Q: How does this 72-residue minibinder sit on its target, a bacterial MafI family immunity protein?

Target: MTLATDIYAIISKIEKLHFEDPKVYDYWDDLAQVLSADEKATIQFLSRSEDKEIIDHICSVFDDVAYNLNSHEFILCIESLQTKFPDLLLAPMIEAAREAINLDEDES

Starting design: SPEEEQMYRMFLRNIVRFLVQKMKKKGMTKEEAKEELKRLHKKYIGDGYYELLEEAQEFLDKLIEKMKKKEQ

Co-folded model of the target and the binder:
């Protein structure tokens, strides 16, 4: 019943689907829910992750988790993942997460 | 390359989810979502990989239909 165990179980279910199977949306919702349950646990899990495949799956729901947590610390966390895994295409998902927590539009 | 193709396929899938979320939460229309999908494909992938764009458009349609049935 750990956060990590729940995350891995959901991602395993996603990986078993045919790539275009719309059932993945149910599993994305599940993933967002478990990542939204405990802000500190989620940030700790993400910051300790060494597996870019896991991050690549989780980035799909960054916007929902950001909306649910409404946390600037979460935004800082996912921004650090972009630095840690520079070969992942995280930028649009991180931007969506920033917009979800009502980020200041004129930050340049 | 097969690795590049898989990376772009994952990216477009993430974009499709994002667009469905905007449809649900921000009132984006299906037409606007399809245009935005094409724009982001061009921005991040460029000219090419149009089969992946077609796959993503079909996936978008499937997700929209699924969400309508589930939301009642």

A: Mainly through helices 1 and 3. Helix 1 runs past target F19, W28, S60, D64 and M93, while helix 3 lies along the target stretch from E20 to W28. All structures and binding effects here are computed, not measured. Each mutant is built on the running best, initially this design.

Q: Binder K70 forms a salt bridge with target D26. How does K70R affect the bound state?

A: Its predicted stability is about the same, so K70 stays. Arginine finds no lasting partner, which suggests the bridge contributes little.

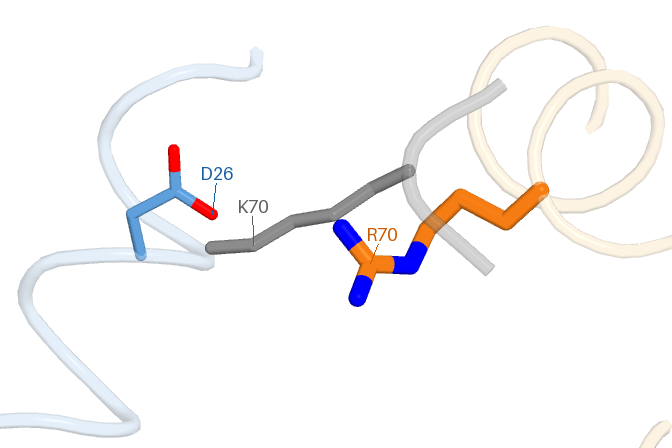
K70R beside target D26, with the old side chain gray, the new one orange and target residues blue. Only one of the repeated predictions is pictured each time, with dashes for its possible hydrogen bonds; some don't hold up in repeat predictions, and the text doesn't count them.

Q: Binder M67 has no steady contact with the target. How does M67Y compare with the running best?

A: It matches it closely in predicted affinity, and M67 stays. Tyrosine also fails to engage, so its ring apparently adds nothing.

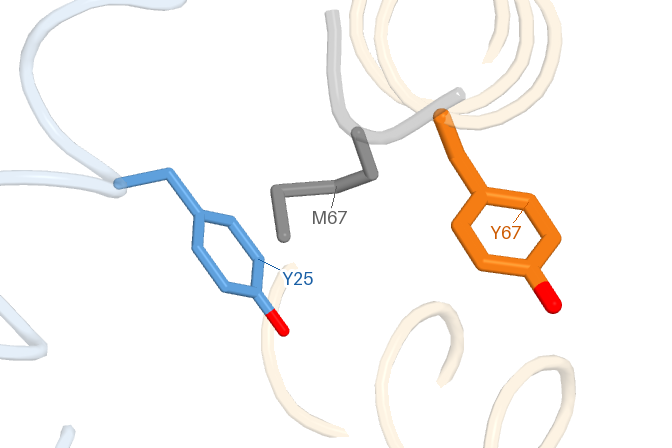
M67Y with target Y25.

Q: Binder K25 pairs with the charge of target D64. Is K25I bad news for binding?

A: No, the prediction is neutral, and K25 stays. Isoleucine gives up the salt bridge and makes no steady contact, so this bridge too seems dispensable.

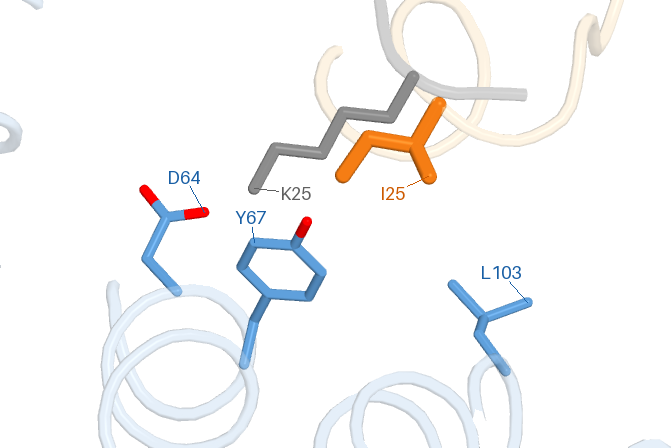
K25I with target D64, Y67 and L103.

Q: Binder F59 rests against target E20, V24 and W28. Would F59R make the binder better?

A: Probably not; predicted binding is worse, so F59 stays. Arginine trades that packing for a hydrogen bond to the backbone of target F19, and binder R13 loses target W28. A flexible, charged side chain probably covers this largely nonpolar patch poorly.

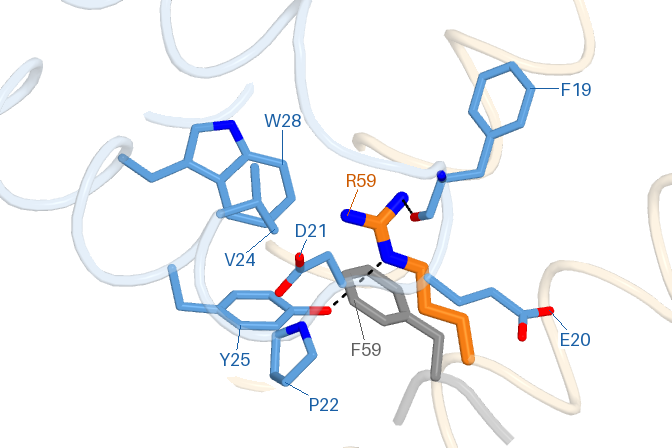
F59R among target F19, E20, V24 and W28.

Q: Binder I15 only grazes target P92 and M93. What does I15K do to the bound state?

A: It is predicted to be greatly destabilised, and I15 stays. No reliable pose emerges, so contacts cannot explain the loss. Possibly a charge here disturbs the binder's own packing or sits badly near those nonpolar target residues.

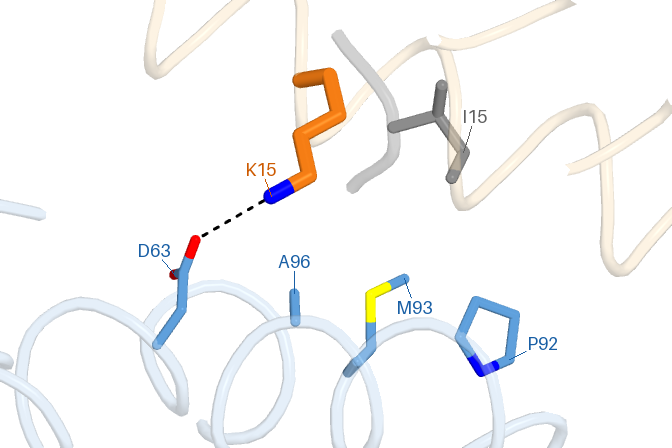
I15K with target D63, P92, M93 and A96.

Q: Binder R17 lies against target W28, S60 and V61, hydrogen-bonds to the S60 backbone and forms salt bridges with D63 and D64. How does R17D compare in affinity?

A: It is predicted to fall short of the running best and is dropped. Its placement is uncertain, but aspartate plausibly loses reach and is repelled by the target's acidic side chains.

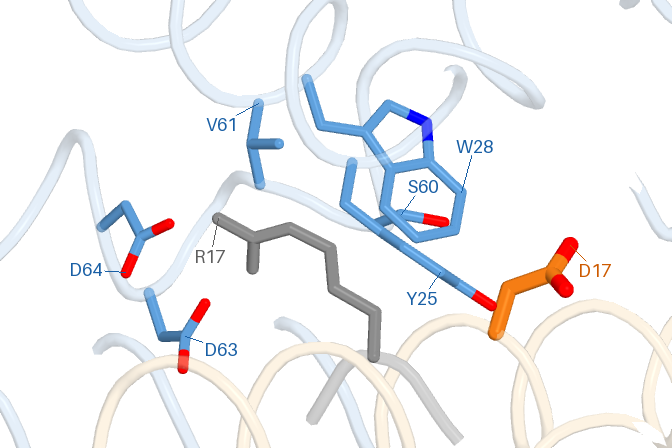
R17D with target W28, S60, D63 and D64.

Q: Is R17M, replacing that same arginine with an uncharged side chain, bad news?

A: Yes, modelled binding suffers, so R17 stays. The binder shifts, with methionine against target V24 and W28, and binder Q21 and K24 against target Y25. Nonpolar packing alone seems unable to replace the polar bonds at this position.

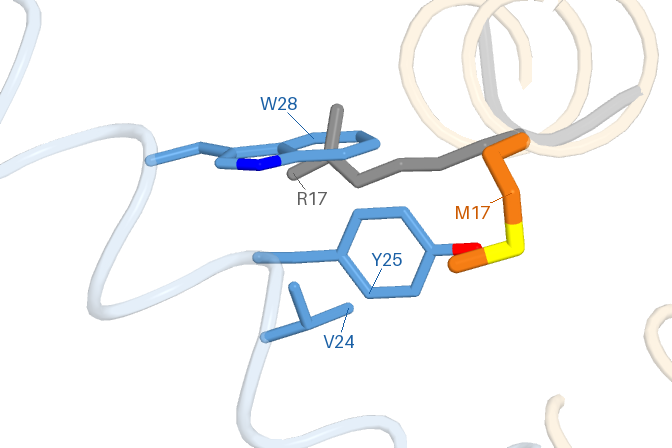
R17M with target V24, Y25 and W28, the old binder overlaid on the new pose.

Q: Binder K66 touches target P22 and forms a salt bridge with D26. Would K66Y be an improvement?

A: Probably, yes: predicted binding rises, making this the running best. Tyrosine lies against target P22, K23 and D26 and hydrogen-bonds to D26. The ring likely covers more surface while preserving a polar link.

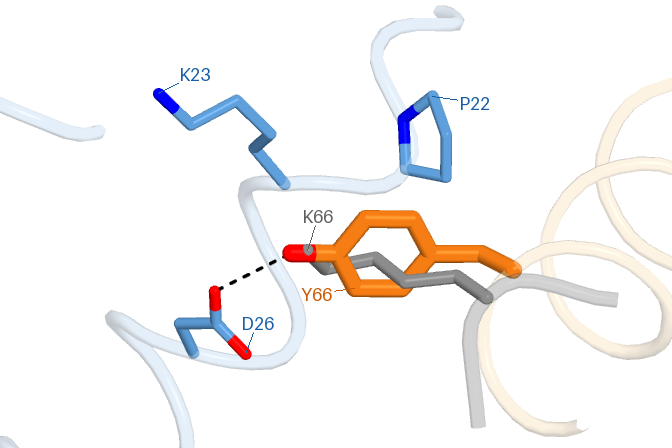
K66Y beside target P22, K23 and D26.

Q: Binder Y66 holds those contacts, and F59 meets target E20, V24 and W28. How does F59V/Y66I affect the bound state?

A: It is strongly destabilised in the prediction, and neither replacement is kept. The pose moves, leaving V59 on target F19 and I66 on target E20 and P22. Losing aromatic coverage is a likely cause, though the blame cannot be apportioned.

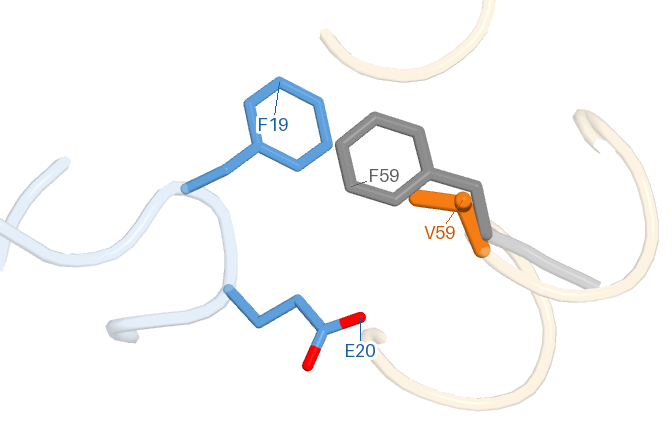
F59V with target F19 and E20, the old binder superimposed on the new pose.

Q: In the running best, binder M67 now touches target Y25. How does M67V compare?

A: It comes out ahead in predicted affinity and is carried forward. Valine still touches target Y25, and binder N14 hydrogen-bonds to target S60 instead of the D56 backbone. These contacts do not clearly explain the gain.

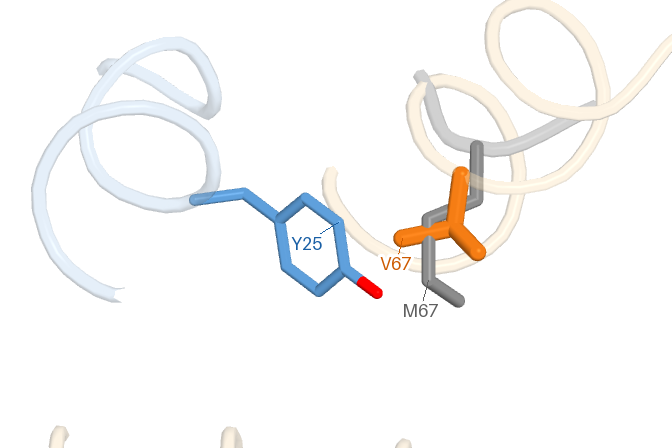
M67V beside target Y25.

Q: Binder Y66 now spans target P22, K23, Y25 and D26, hydrogen-bonding to D26. Is Y66R bad news?

A: Yes, predicted binding suffers badly, so Y66 stays. Arginine reaches target P22 and K23 and forms a salt bridge with D26, but loses Y25. As with lysine, charge seems a poor substitute for the ring.

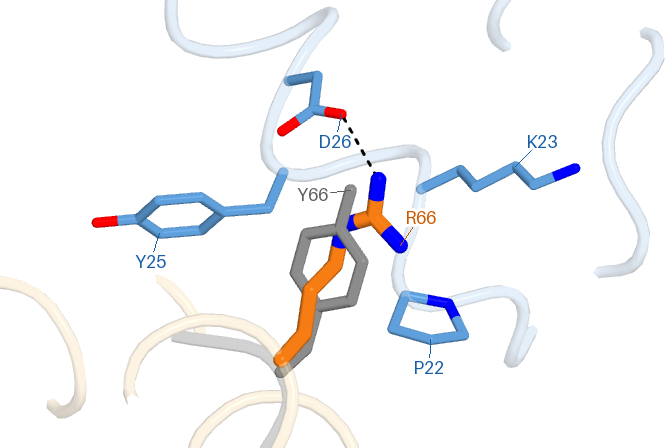
Y66R with target P22, K23, Y25 and D26.

Q: Binder F18 leans on target A96. Would F18L make the binder better?

A: Probably, yes; computed binding improves, and L18 joins the running best. Leucine contacts target P92 and M93 as well as A96, while binder K26 gains a salt bridge with target E99. The smaller, branched side chain may fit this nonpolar surface better.

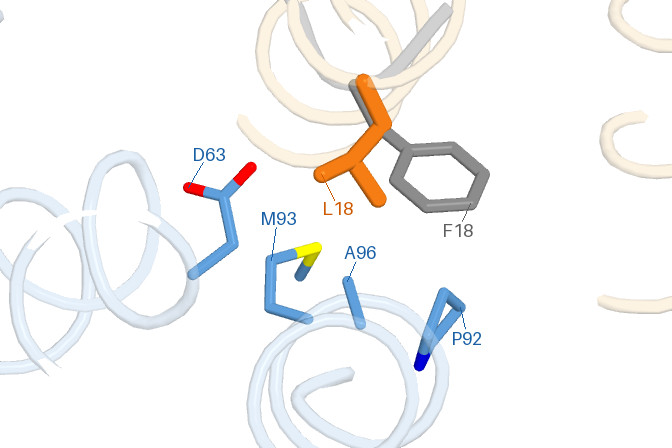
F18L among target D63, P92, M93 and A96.

Q: Binder Y8 touches target L89, and Y66 covers target P22, K23, Y25 and D26. What does Y8V/Y66N do to the bound state?

A: The prediction is a large destabilisation, so both tyrosines stay. V8 has no lasting contact, N66 retains only target P22, and binder V67 loses target Y25. Reduced coverage at 66 plausibly hurts, but Y8V may contribute.

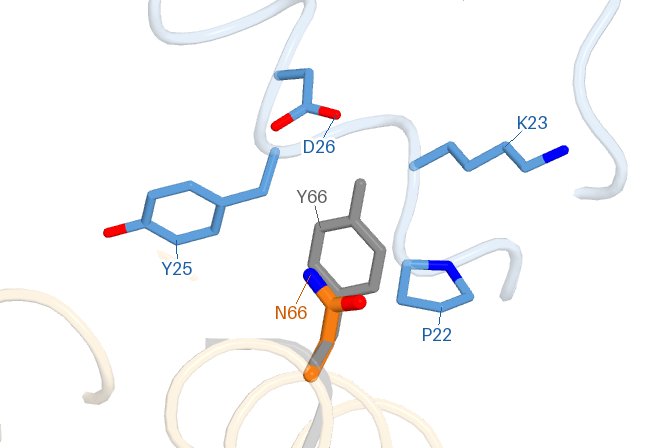
Y66N with target P22, K23, Y25 and D26.

Q: Binder F59 still sits against target E20, V24 and W28. How does F59W measure up to the running best?

A: It falls short in predicted affinity, and F59 stays. Tryptophan has the same partners, so those contacts offer no explanation. Elsewhere, binder M10 loses target D56, among other small changes. The larger ring may fit less comfortably.

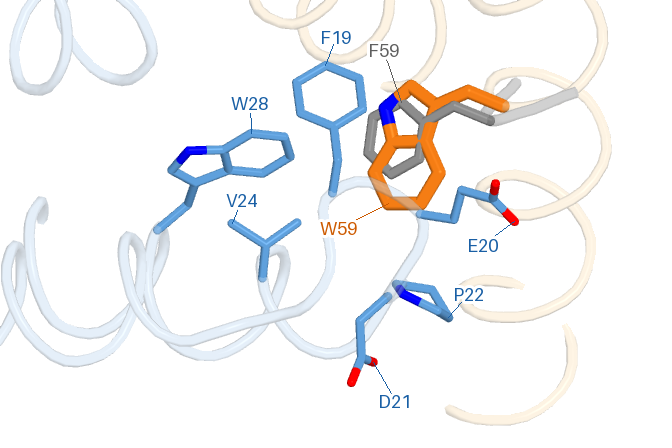
F59W among target E20, V24 and W28.

Q: Binder R9 touches target F19, while R17 meets target W28, S60 and V61 and bridges to D63 and D64. Is R9A/R17H bad news?

A: No, good news: predicted binding rises, and both are carried forward. A9 still touches target F19. H17 lacks the salt bridges but rests against target Y25 and W28 and hydrogen-bonds to the backbone and side chain of S60. Binder M10 also gains target F19. Histidine may combine packing and polar bonding as aspartate and methionine cannot, though neither replacement is tested alone.

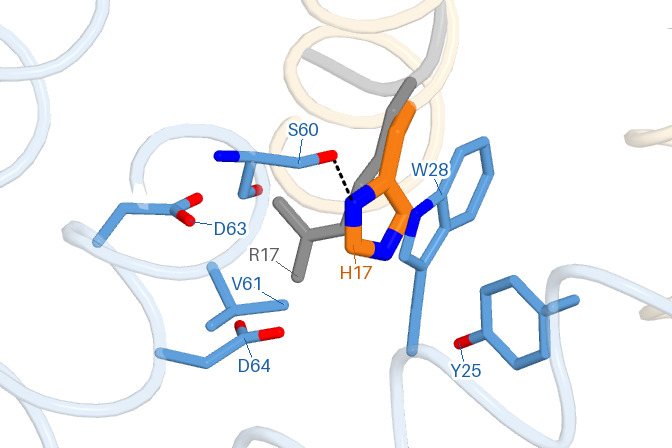
R17H with target Y25, W28, S60, D63 and D64.

Q: Binder L63 contacts target P22 and Y25, which Y66 also covers along with target K23 and D26. Would L63V/Y66N improve things?

A: Probably not; it looks far worse in the prediction and is dropped. V63 keeps only target Y25, and N66 merely brushes target P22. Shortening both side chains probably leaves this patch poorly covered, with each one's share unknown.

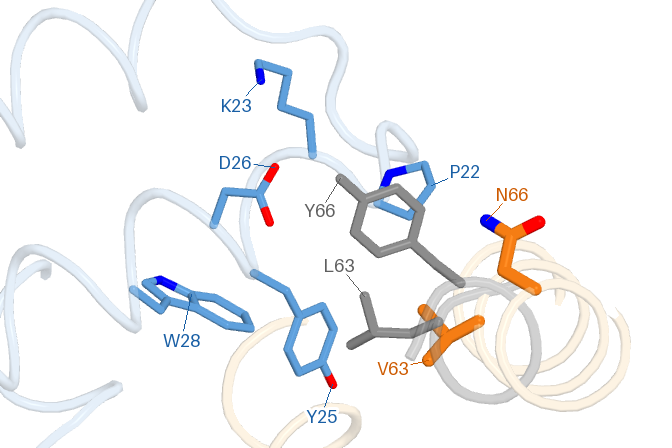
L63V/Y66N with target P22, K23, Y25, D26 and W28.

Q: Binder N14 hydrogen-bonds to the backbone of target D56 and lies against S60 and M93. How does N14D affect the bound state?

A: It is predicted to be destabilised, so N14 stays. Aspartate keeps the packing and hydrogen-bonds to target S60, but sits near acidic D56, and binder H17 loses its bond to the target S60 side chain. Charge repulsion and loss of the amide donor are likely reasons.

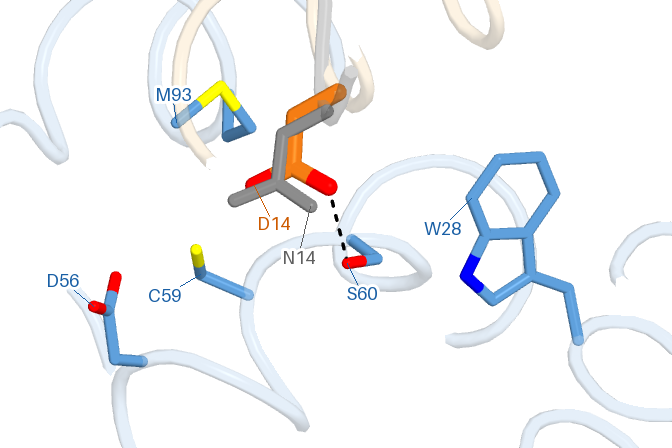
N14D among target D56, S60 and M93.

Q: Binder Y44, on helix 2, touches target A91 and P92. How does Y44W compare with the running best?

A: Predicted affinity is much the same, and Y44 stays. Tryptophan meets the same residues, so its extra bulk apparently goes unused.

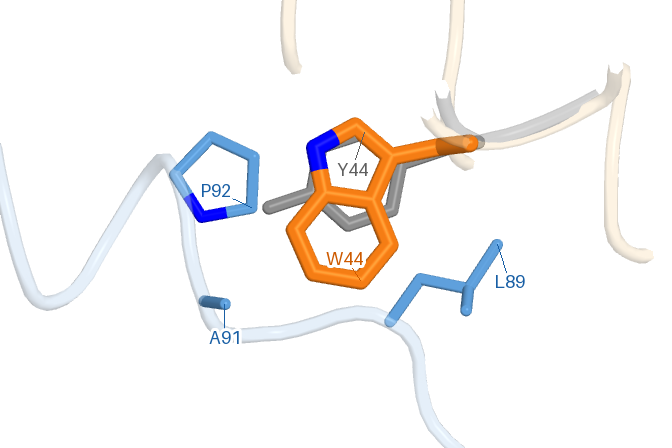
Y44W with target L89, A91 and P92.

Q: Which design ranks highest overall?

A: The one carrying R9A/R17H/F18L/K66Y/M67V. Its predicted binding is far better than the starting design's, and its interface is confidently modelled.

Its sequence: SPEEEQMYAMFLRNIVHLLVQKMKKKGMTKEEAKEELKRLHKKYIGDGYYELLEEAQEFLDKLIEYVKKKEQ

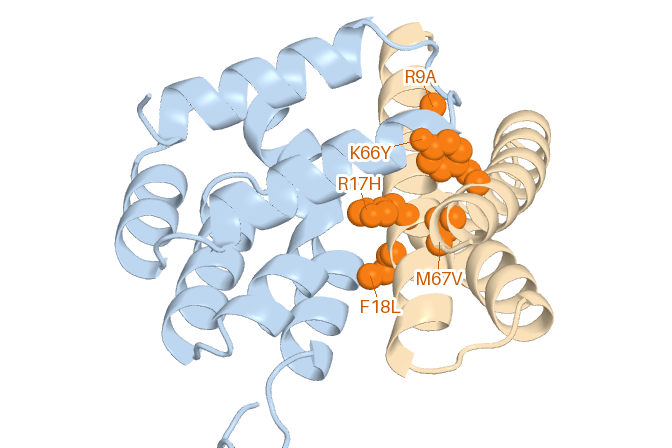
The whole final complex, with the target pale blue, the binder pale orange and side chains that differ from the start as orange spheres.

Q: What does this target want from a binder?

A: On helix 3, the predictions favor well-fitted rings: phenylalanine at 59 against target V24 and W28, and tyrosine at 66 across target P22, K23, Y25 and D26. Beside them, binder L63 and a compact valine at 67 meet target Y25.

On helix 1, they favor neutral asparagine at 14 near target D56, isoleucine at 15, and leucine at 18 against target A96. Position 17 seems to need both packing against target W28 and hydrogen bonding to S60, with histidine ranking best when accompanied by alanine at 9.

They disfavor aspartate at binder positions 14 and 17, methionine at 17, lysine at 15, arginine or tryptophan at 59, and losing the ring at 66. The salt bridges from binder K25 and K70 appear individually expendable. Although this target surface is acidic, the predictions favor close fit and well-placed hydrogen bonds over added positive charge.